# Reading a nanobody interface, swap by swap

The target is a molybdopterin-dependent oxidoreductase from Cytophagaceae, possibly just one domain of it: MHLYKQTKWLLLIFACSLIASNALSQSVSEKQGISVSGEVTKAISLKAADISTLKHIHVKAKDKDGAIHTYSGVPLITILEQAGVSLGSQLKGDNLSNFILINAADGYEVLFSLAEVDPEFTDRTILLADKQDGKPLPTGIGPYRIVIPAEKKHARWIRRVVSIQVLSAKQ

The starting binder is a nanobody: EVKLVESGGGLVQPGGSLRLSCAASGSVFNLRAIGWYRQTPGKQRDLVADIARNGGTYYGDSVKGRFTISRDNTKNTVYLQMNSLKPEDTAVYYCYGRIDDDDDYWGQGTQVTVSS

Backbone model:
């Protein structure tokens, strides 16, 4: 009953996947961007040109190599505001159980509560960095990396960011 | 606690082919990505290709269409098939593995030389 419908659905997906896979593979390799989706007013897809027009700040932070670098990028809150995420005075009540899941091109994922990125809750900066010491991020690190100057471990400095999902721990 | 061992480097003529292997051992179930960087003297290591646990692959622009990364999970081994090799591909190739952005693992490197 449920299984045989899944088998037919899988065969259709396989055929569509073959056709779509060729087209998607070409499209993805040419136009990498950052998507923001989930519990947002407006799902968005930010290409490199879109991100470059947002206000950049500079922060100094020590990488795991022990060296202090100057990173340039967009505060993560600014990215979320583009999608109309409930922040600031709207981050209250049930919205406090919302979080973001950041995904990398290689499938790595890290999360932050919305309160962690909101300047009404914290002085910490979480930066979507696109430059290190005045140069684009190295291949394998960039084009976008999360940089968190106040965080002692680098496990949440996720590299090769491709998407941000806003999710709720409720329900 | 992950060990990476490369093999398959060597000298090859322009237009030739070479296949690199990277055998992973230890706590390999935690690897989220495994692949290769390369380094020429005086330059930073560049990502050549990697393959993620979810099967996703990445290729540097200079190797797209010529190099293919693949994985044999039964042997915990990743392969880099390098076709149509050019003198510019001459470098030390390092196997690289990542659990998270604090824990990177590197092999010892294998020399690839493309020369007449």
């Amino acid at each position: 009953m449920h299984l045989y419908k899944q088998t037919k659905w899988l065969l259709l997906i396989f055929a569509c996947s073959l056709i779509a896979s060729n087209a998607l593979s070409q499209s993805v390799s040419e136009k990498q961007g950052i998507s923001v989706s989930g519990e947002v007013t407006k799902a968005i897809s930010l290409k490199a040109a879109d991100i470059s027009t947002l206000k950049h700040i500079h922060v100094k932070a020590k990488d795991k190599d022990g060296a202090i670098h100057t990173y340039s990028g967009v505060p993560l809150i600014t990215i979320l505001e583009q999608a109309g995420v409930s922040l600031g005075s709207q981050l209250k009540g049930d919205n406090l159980s919302n979080f973001i899941l950041i995904n990398a091109a290689d499938g790595y994922e890290v999360l932050f509560s919305l309160a962690e990125v909101d300047p009404e809750f914290t002085d910490r900066t979480i930066l979507l960095a696109d430059k290190q010491d005045g140069k684009p991020l190295p291949t394998g690190i960039g084009p976008y990396r999360i940089v968190i100057p106040a965080e002692k471990k680098h496990a949440r400095w996720i590299r090769r960011v491709v998407s941000i999902q806003v999710l709720s721990a409720k329900q | 606690e992950v060990k990476l061992v490369e093999s398959g480097g060597g000298l090859v003529q322009p237009g030739g082919s070479l296949r690199l292997s990277c055998a992973a051992s230890g706590s390999v179930f935690n690897l989220r990505a495994i692949g290769w960087y390369r380094q020429t003297p005086g330059k930073q290591r560049d990502l050549v290709a990697d393959i993620a646990r979810n099967g996703g692959t990445y290729y540097g622009d200079s190797v797209k269409g010529r190099f293919t990364i693949s994985r044999d999970n039964t042997k915990n081994t990743v392969y880099l098939q390098m076709n149509s090799l050019k003198p510019e591909d001459t470098a030390v190739y390092y196997c690289y593995g990542r659990i998270d952005d604090d824990d990177d693992y590197w092999g010892q490197g294998t020399q690839v030389t493309v020369s007449s």

The site spans strand residues G107, Y108 and R145 and loop residues including K64, D106, T139 and the basic stretch from K153 to R160. Numbering runs sequentially along each chain, without an antibody scheme. Every structure and binding effect here is computed, not measured. Each mutant is built on and compared with the incumbent, the best design so far, and all swaps are in the binder.

## 1. What does R32S/D102L do in CDR1 and CDR3?

The pair is predicted to be very harmful. Binder R32 rests against target Y108, while binder D102 hydrogen-bonds to the backbone of target H154 and A155. Leucine's side chain cannot make those bonds, and serine has less reach than arginine. The mutant finds no reliable pose, and either swap could be responsible.

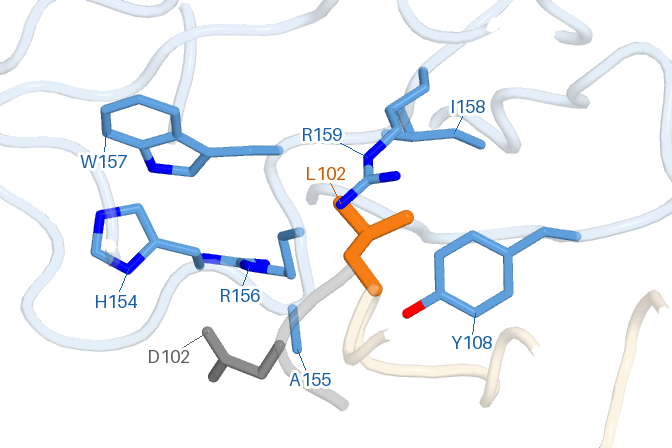
D102L is overlaid on the earlier pose near target H154 and A155, with the old side chain gray, the new one orange and target residues blue. Each close-up shows one of several predicted models, with close polar atoms joined by dashes; the text follows the consensus of the predictions, so the two can differ.

## 2. How does D50E/D102T fare in CDR2 and CDR3?

This mutant is predicted to be harmful. Binder D50 forms a salt bridge with target R160; glutamate keeps the charge but lengthens the side chain. Threonine removes the charge at 102. With no dependable pose, the two effects cannot be separated.

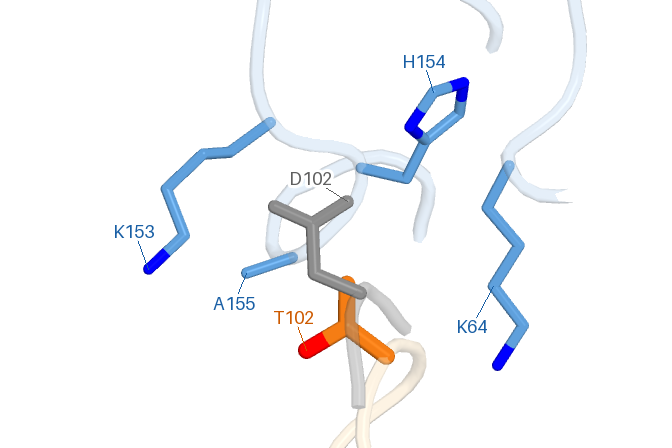
D102T is shown with target K153, H154 and A155.

## 3. What follows from R32Y/A33R in CDR1?

The prediction is very harmful, with no trustworthy placement. In the incumbent, binder R32 meets target Y108 and A33 lies against target D106. Arginine could complement that aspartate, but may not fit in an alanine's space.

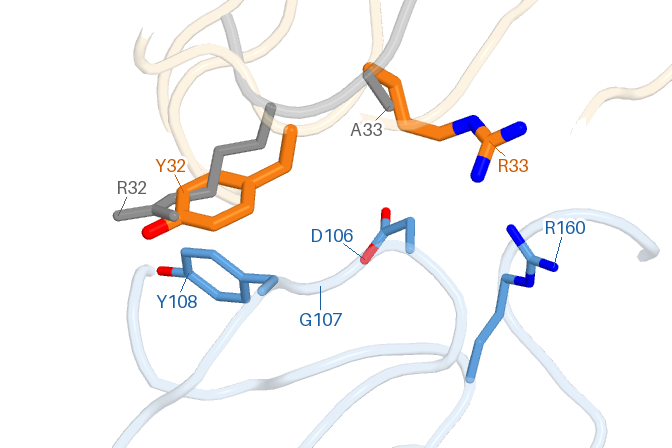
R32Y/A33R is shown with target D106, G107 and Y108.

## 4. What about N54Q/Y58F in CDR2?

These swaps are predicted to be harmless, with no real gain. Binder N54 only grazes target D106 and G107, whereas the longer glutamine hydrogen-bonds to the D106 backbone. The ring at 58 stays on target T139 and trades R160 for E30, suggesting its hydroxyl is dispensable.

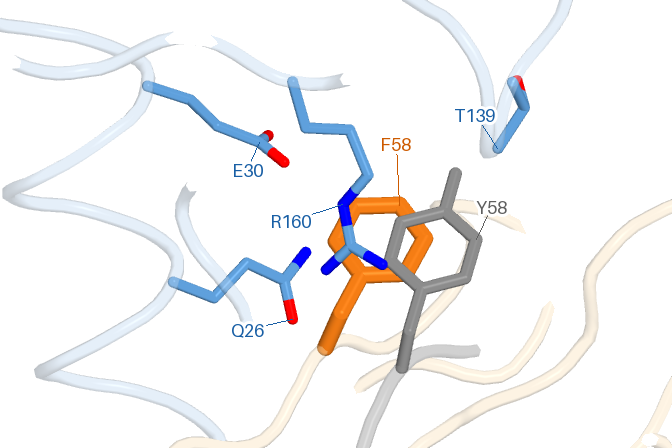
Y58F is shown with target E30, T139 and R160.

## 5. How does Y58F behave with D101W in CDR3?

This combination is predicted to be harmful, and its pose is uncertain. Binder D101 forms a salt bridge with target R159 and hydrogen-bonds to the backbone of I158 and R159. Since Y58F is tolerated in mutant 4, suspicion falls on the bulky, uncharged tryptophan.

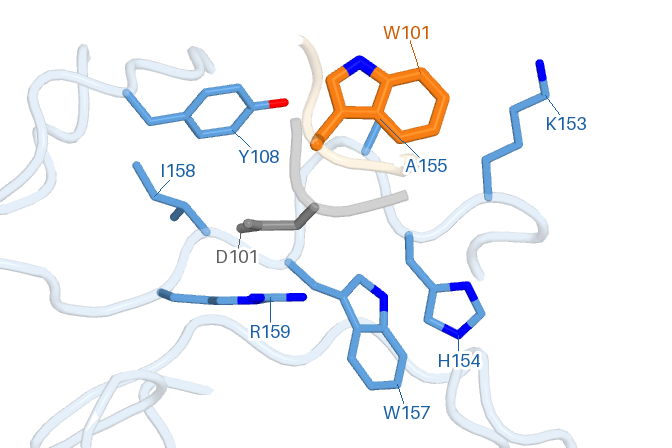
D101W is shown with target W157, I158 and R159.

## 6. What does Y58G/D104V do in CDR2 and CDR3?

It is predicted to be very harmful. Glycine removes the ring lying on target T139 and R160, and valine cannot replace binder D104's salt bridges to target K64 and R159. Either loss might explain why no convincing pose emerges.

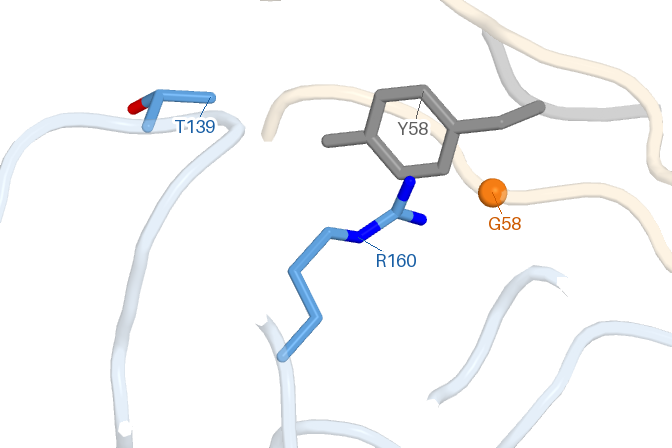
Y58G is shown with target T139 and R160.

## 7. How does A33Y/D100V fare in CDR1 and CDR3?

The mutant is predicted to be very harmful and has no reliable pose. Binder A33 touches target D106, and D100 sits against target Y108 and A155. Tyrosine may crowd position 33, as arginine may have, though valine could also contribute.

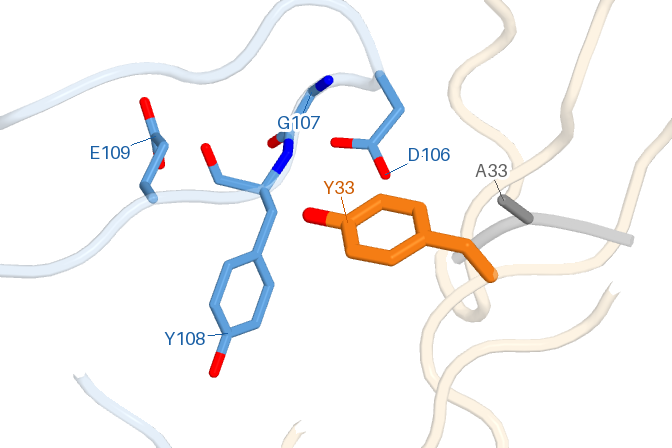
A33Y is shown with target D106, G107 and Y108.

## 8. What does Y58K do alone in CDR2?

This swap is predicted to be very harmful, leaving the binder's placement unresolved. A ring against target T139 and R160 becomes a flexible, positive chain. Lost packing and repulsion from R160 are both plausible causes.

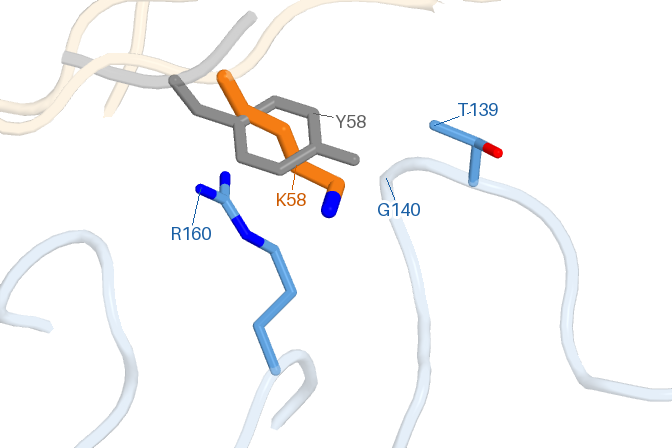
Y58K is shown with target T139, G140 and R160.

## 9. What about Y96M at the base of CDR3?

Methionine is predicted to be harmless, changing little. Binder Y96 merely brushes target R159, and its replacement makes no lasting contact, so there seems little to lose here.

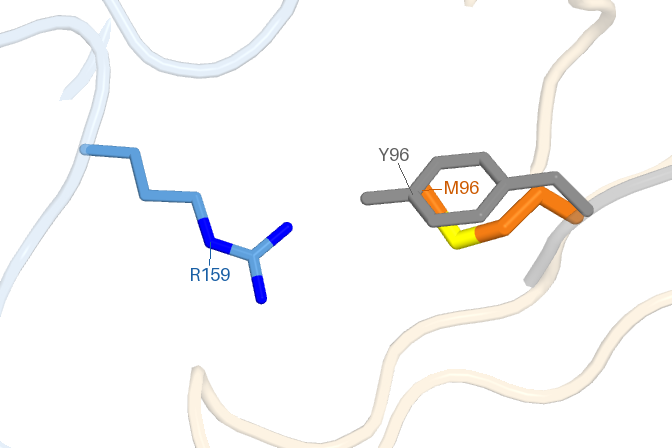
Y96M is shown with target R159.

## 10. What follows from R32H/A52F in CDR1 and CDR2?

The pair is predicted to be very helpful and becomes the incumbent. Binder H32 keeps the contact with target Y108. Where A52 touches only target D106, phenylalanine also reaches V28, A105 and R160, apparently filling spare room. Binder R98 no longer sits near the like-charged R160, although Y58 also leaves that residue and framework L47 leaves target G140. This mutant cannot divide the credit between its swaps.

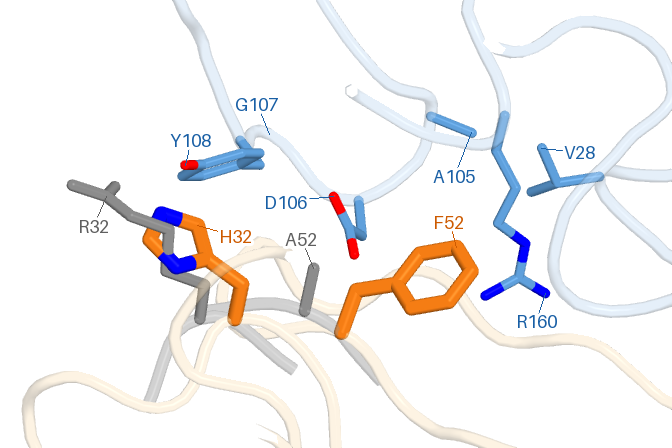
R32H/A52F is shown with target V28, A105, D106, Y108 and R160.

## 11. What does N54I do in CDR2?

Isoleucine is predicted to be helpful and is carried forward. Asparagine only skims target A105, D106 and G107, but the branched, nonpolar side chain settles against the last two. Binder A33 also gains contact with D106. Closer packing probably outweighs a new approach between two positive charges, binder K64 and target K31.

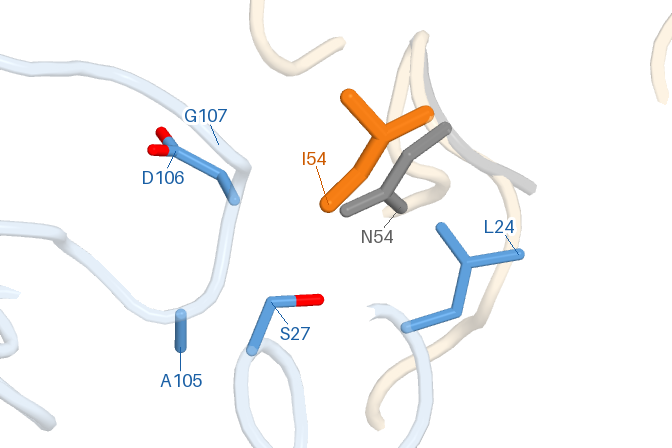
N54I is shown with target A105, D106 and G107.

## 12. How does R98Y/I99R fare in CDR3?

These swaps are predicted to be helpful, and both join the incumbent. Binder R98 forms a salt bridge with target D106 but lies near the positive R159. Tyrosine gives up the bridge and lies against D106, Y108 and R159 without that repulsion. Binder D101 gains contact with target H154, and the two lysines separate. Position 99 hardly meets target Y108 before or after, so tyrosine is the likelier contributor, though it is not tested alone.

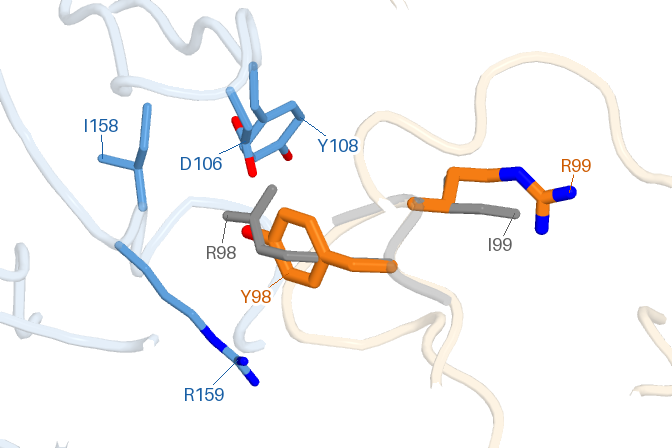
R98Y/I99R is shown with target D106, Y108 and R159.

## 13. What about F52L in CDR2?

Leucine is predicted to be very harmful. It keeps target D106 but loses A105 and R160, while binder I54 and Y58 lose their packing too. New hydrogen bonds from binder H32 to the target backbone do not compensate. The broad, flat ring at 52 seems to seat the whole loop.

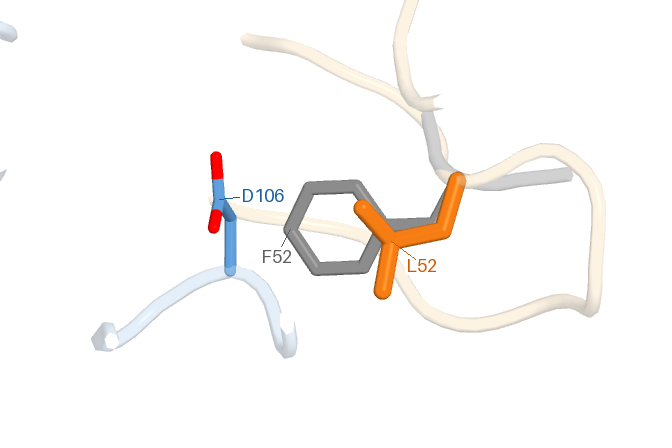
F52L is shown with target D106, the old binder overlaid on the new pose.

## 14. What does H32F/D101H do in CDR1 and CDR3?

The mutant is predicted to be harmless but no better, so the incumbent stays. The pose shifts, and binder F32 adds target G107 to its Y108 contact. Histidine loses D101's salt bridges to target R145 and R159 but hydrogen-bonds to D106 and R159, while binder Y98 bonds to target R160. These new polar contacts may offset the lost charge.

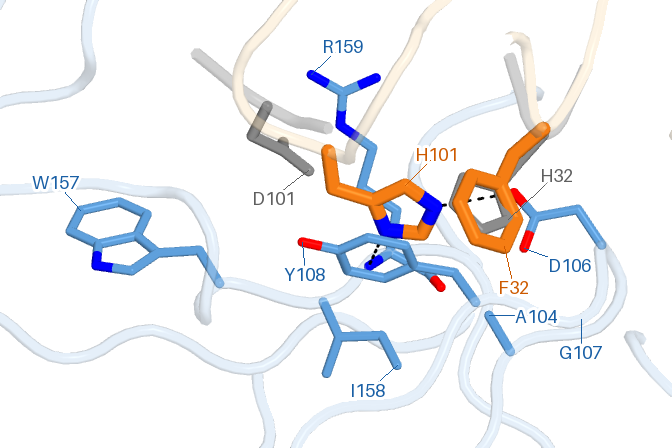
H32F/D101H is shown with target D106, Y108 and R159, the old binder overlaid on the new pose.

## 15. How does F52Y/D102T fare in CDR2 and CDR3?

The predicted effect is very harmful. Binder Y52 keeps target A105 and D106 and now hydrogen-bonds to R160. T102 touches only target A155, losing both backbone bonds, and binder Y58, Y98 and D100 each shed a contact. The lost bonds are a plausible cause, but the added hydroxyl at 52 may share the blame.

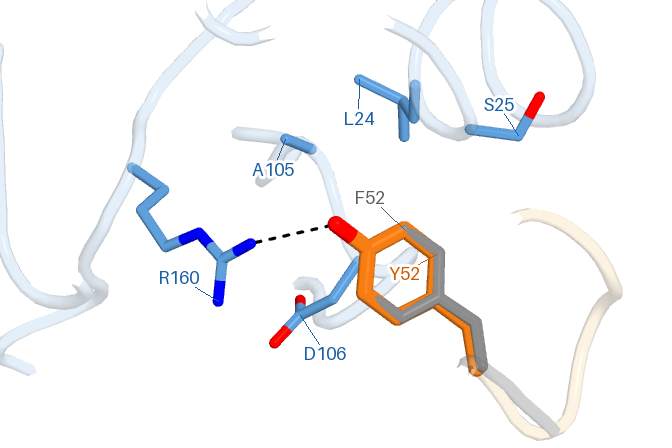
F52Y is shown with target A105, D106 and R160, the old binder overlaid on the new pose.

## 16. What follows from H32Y/D102Y in CDR1 and CDR3?

This pair is predicted to be harmful. The pose shifts, with binder Y32 against target G107 and Y108. Y102 leaves target K153, H154 and A155 for Y108, I158 and R159, and binder D100 loses its packing. A new bond to the R159 backbone and a salt bridge from binder D103 to target K64 apparently cannot replace the old anchor.

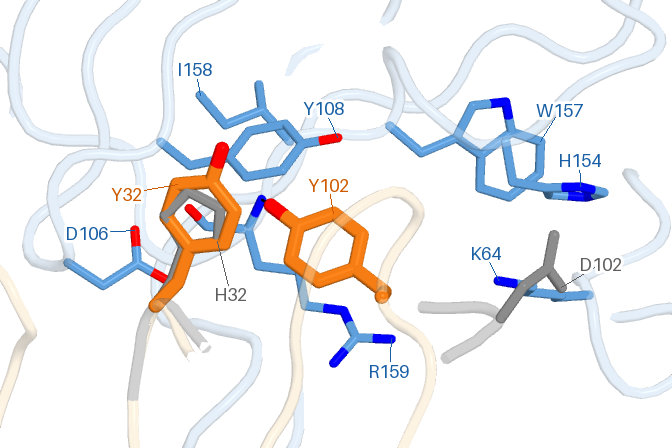
H32Y/D102Y is shown with target Y108, H154 and R159, the old binder overlaid on the new pose.

## What this target wants

The best design is mutant 12, carrying R32H/A52F/N54I/R98Y/I99R: EVKLVESGGGLVQPGGSLRLSCAASGSVFNLHAIGWYRQTPGKQRDLVADIFRIGGTYYGDSVKGRFTISRDNTKNTVYLQMNSLKPEDTAVYYCYGYRDDDDDYWGQGTQVTVSS

It is predicted to be far better than the start, with a confidently modelled interface.

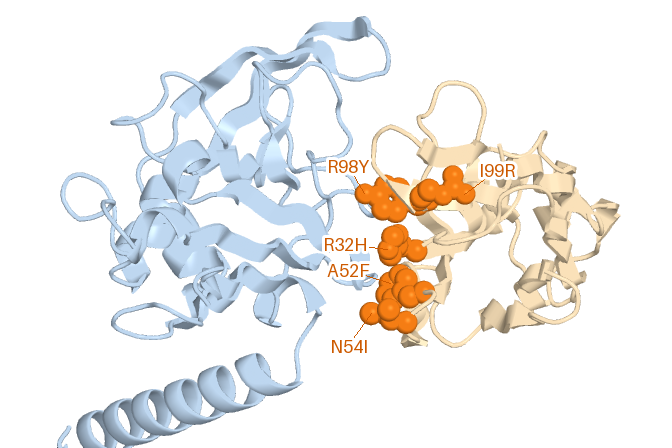
The final complex shows the target in pale blue, the binder in pale orange and the changed side chains as orange spheres.

The predictions favor acidic binder residues facing the target's basic patch: D50 at R160, D101 at R145 and R159, and D104 at K64 and R159. Histidine can stand in at 101, at least alongside F32. Binder D102 appears to anchor the backbone of target H154 and A155; every mutant replacing it fares worse, though each carries a second swap.

Around target A105 to Y108, the predictions favor close packing: phenylalanine at binder position 52, isoleucine at 54, tyrosine at 98, and histidine or phenylalanine at 32. Position 58 suits an aromatic ring against target T139. They disfavor leucine at 52, lysine at 58 and, less certainly, bulk at 33 or tryptophan at 101.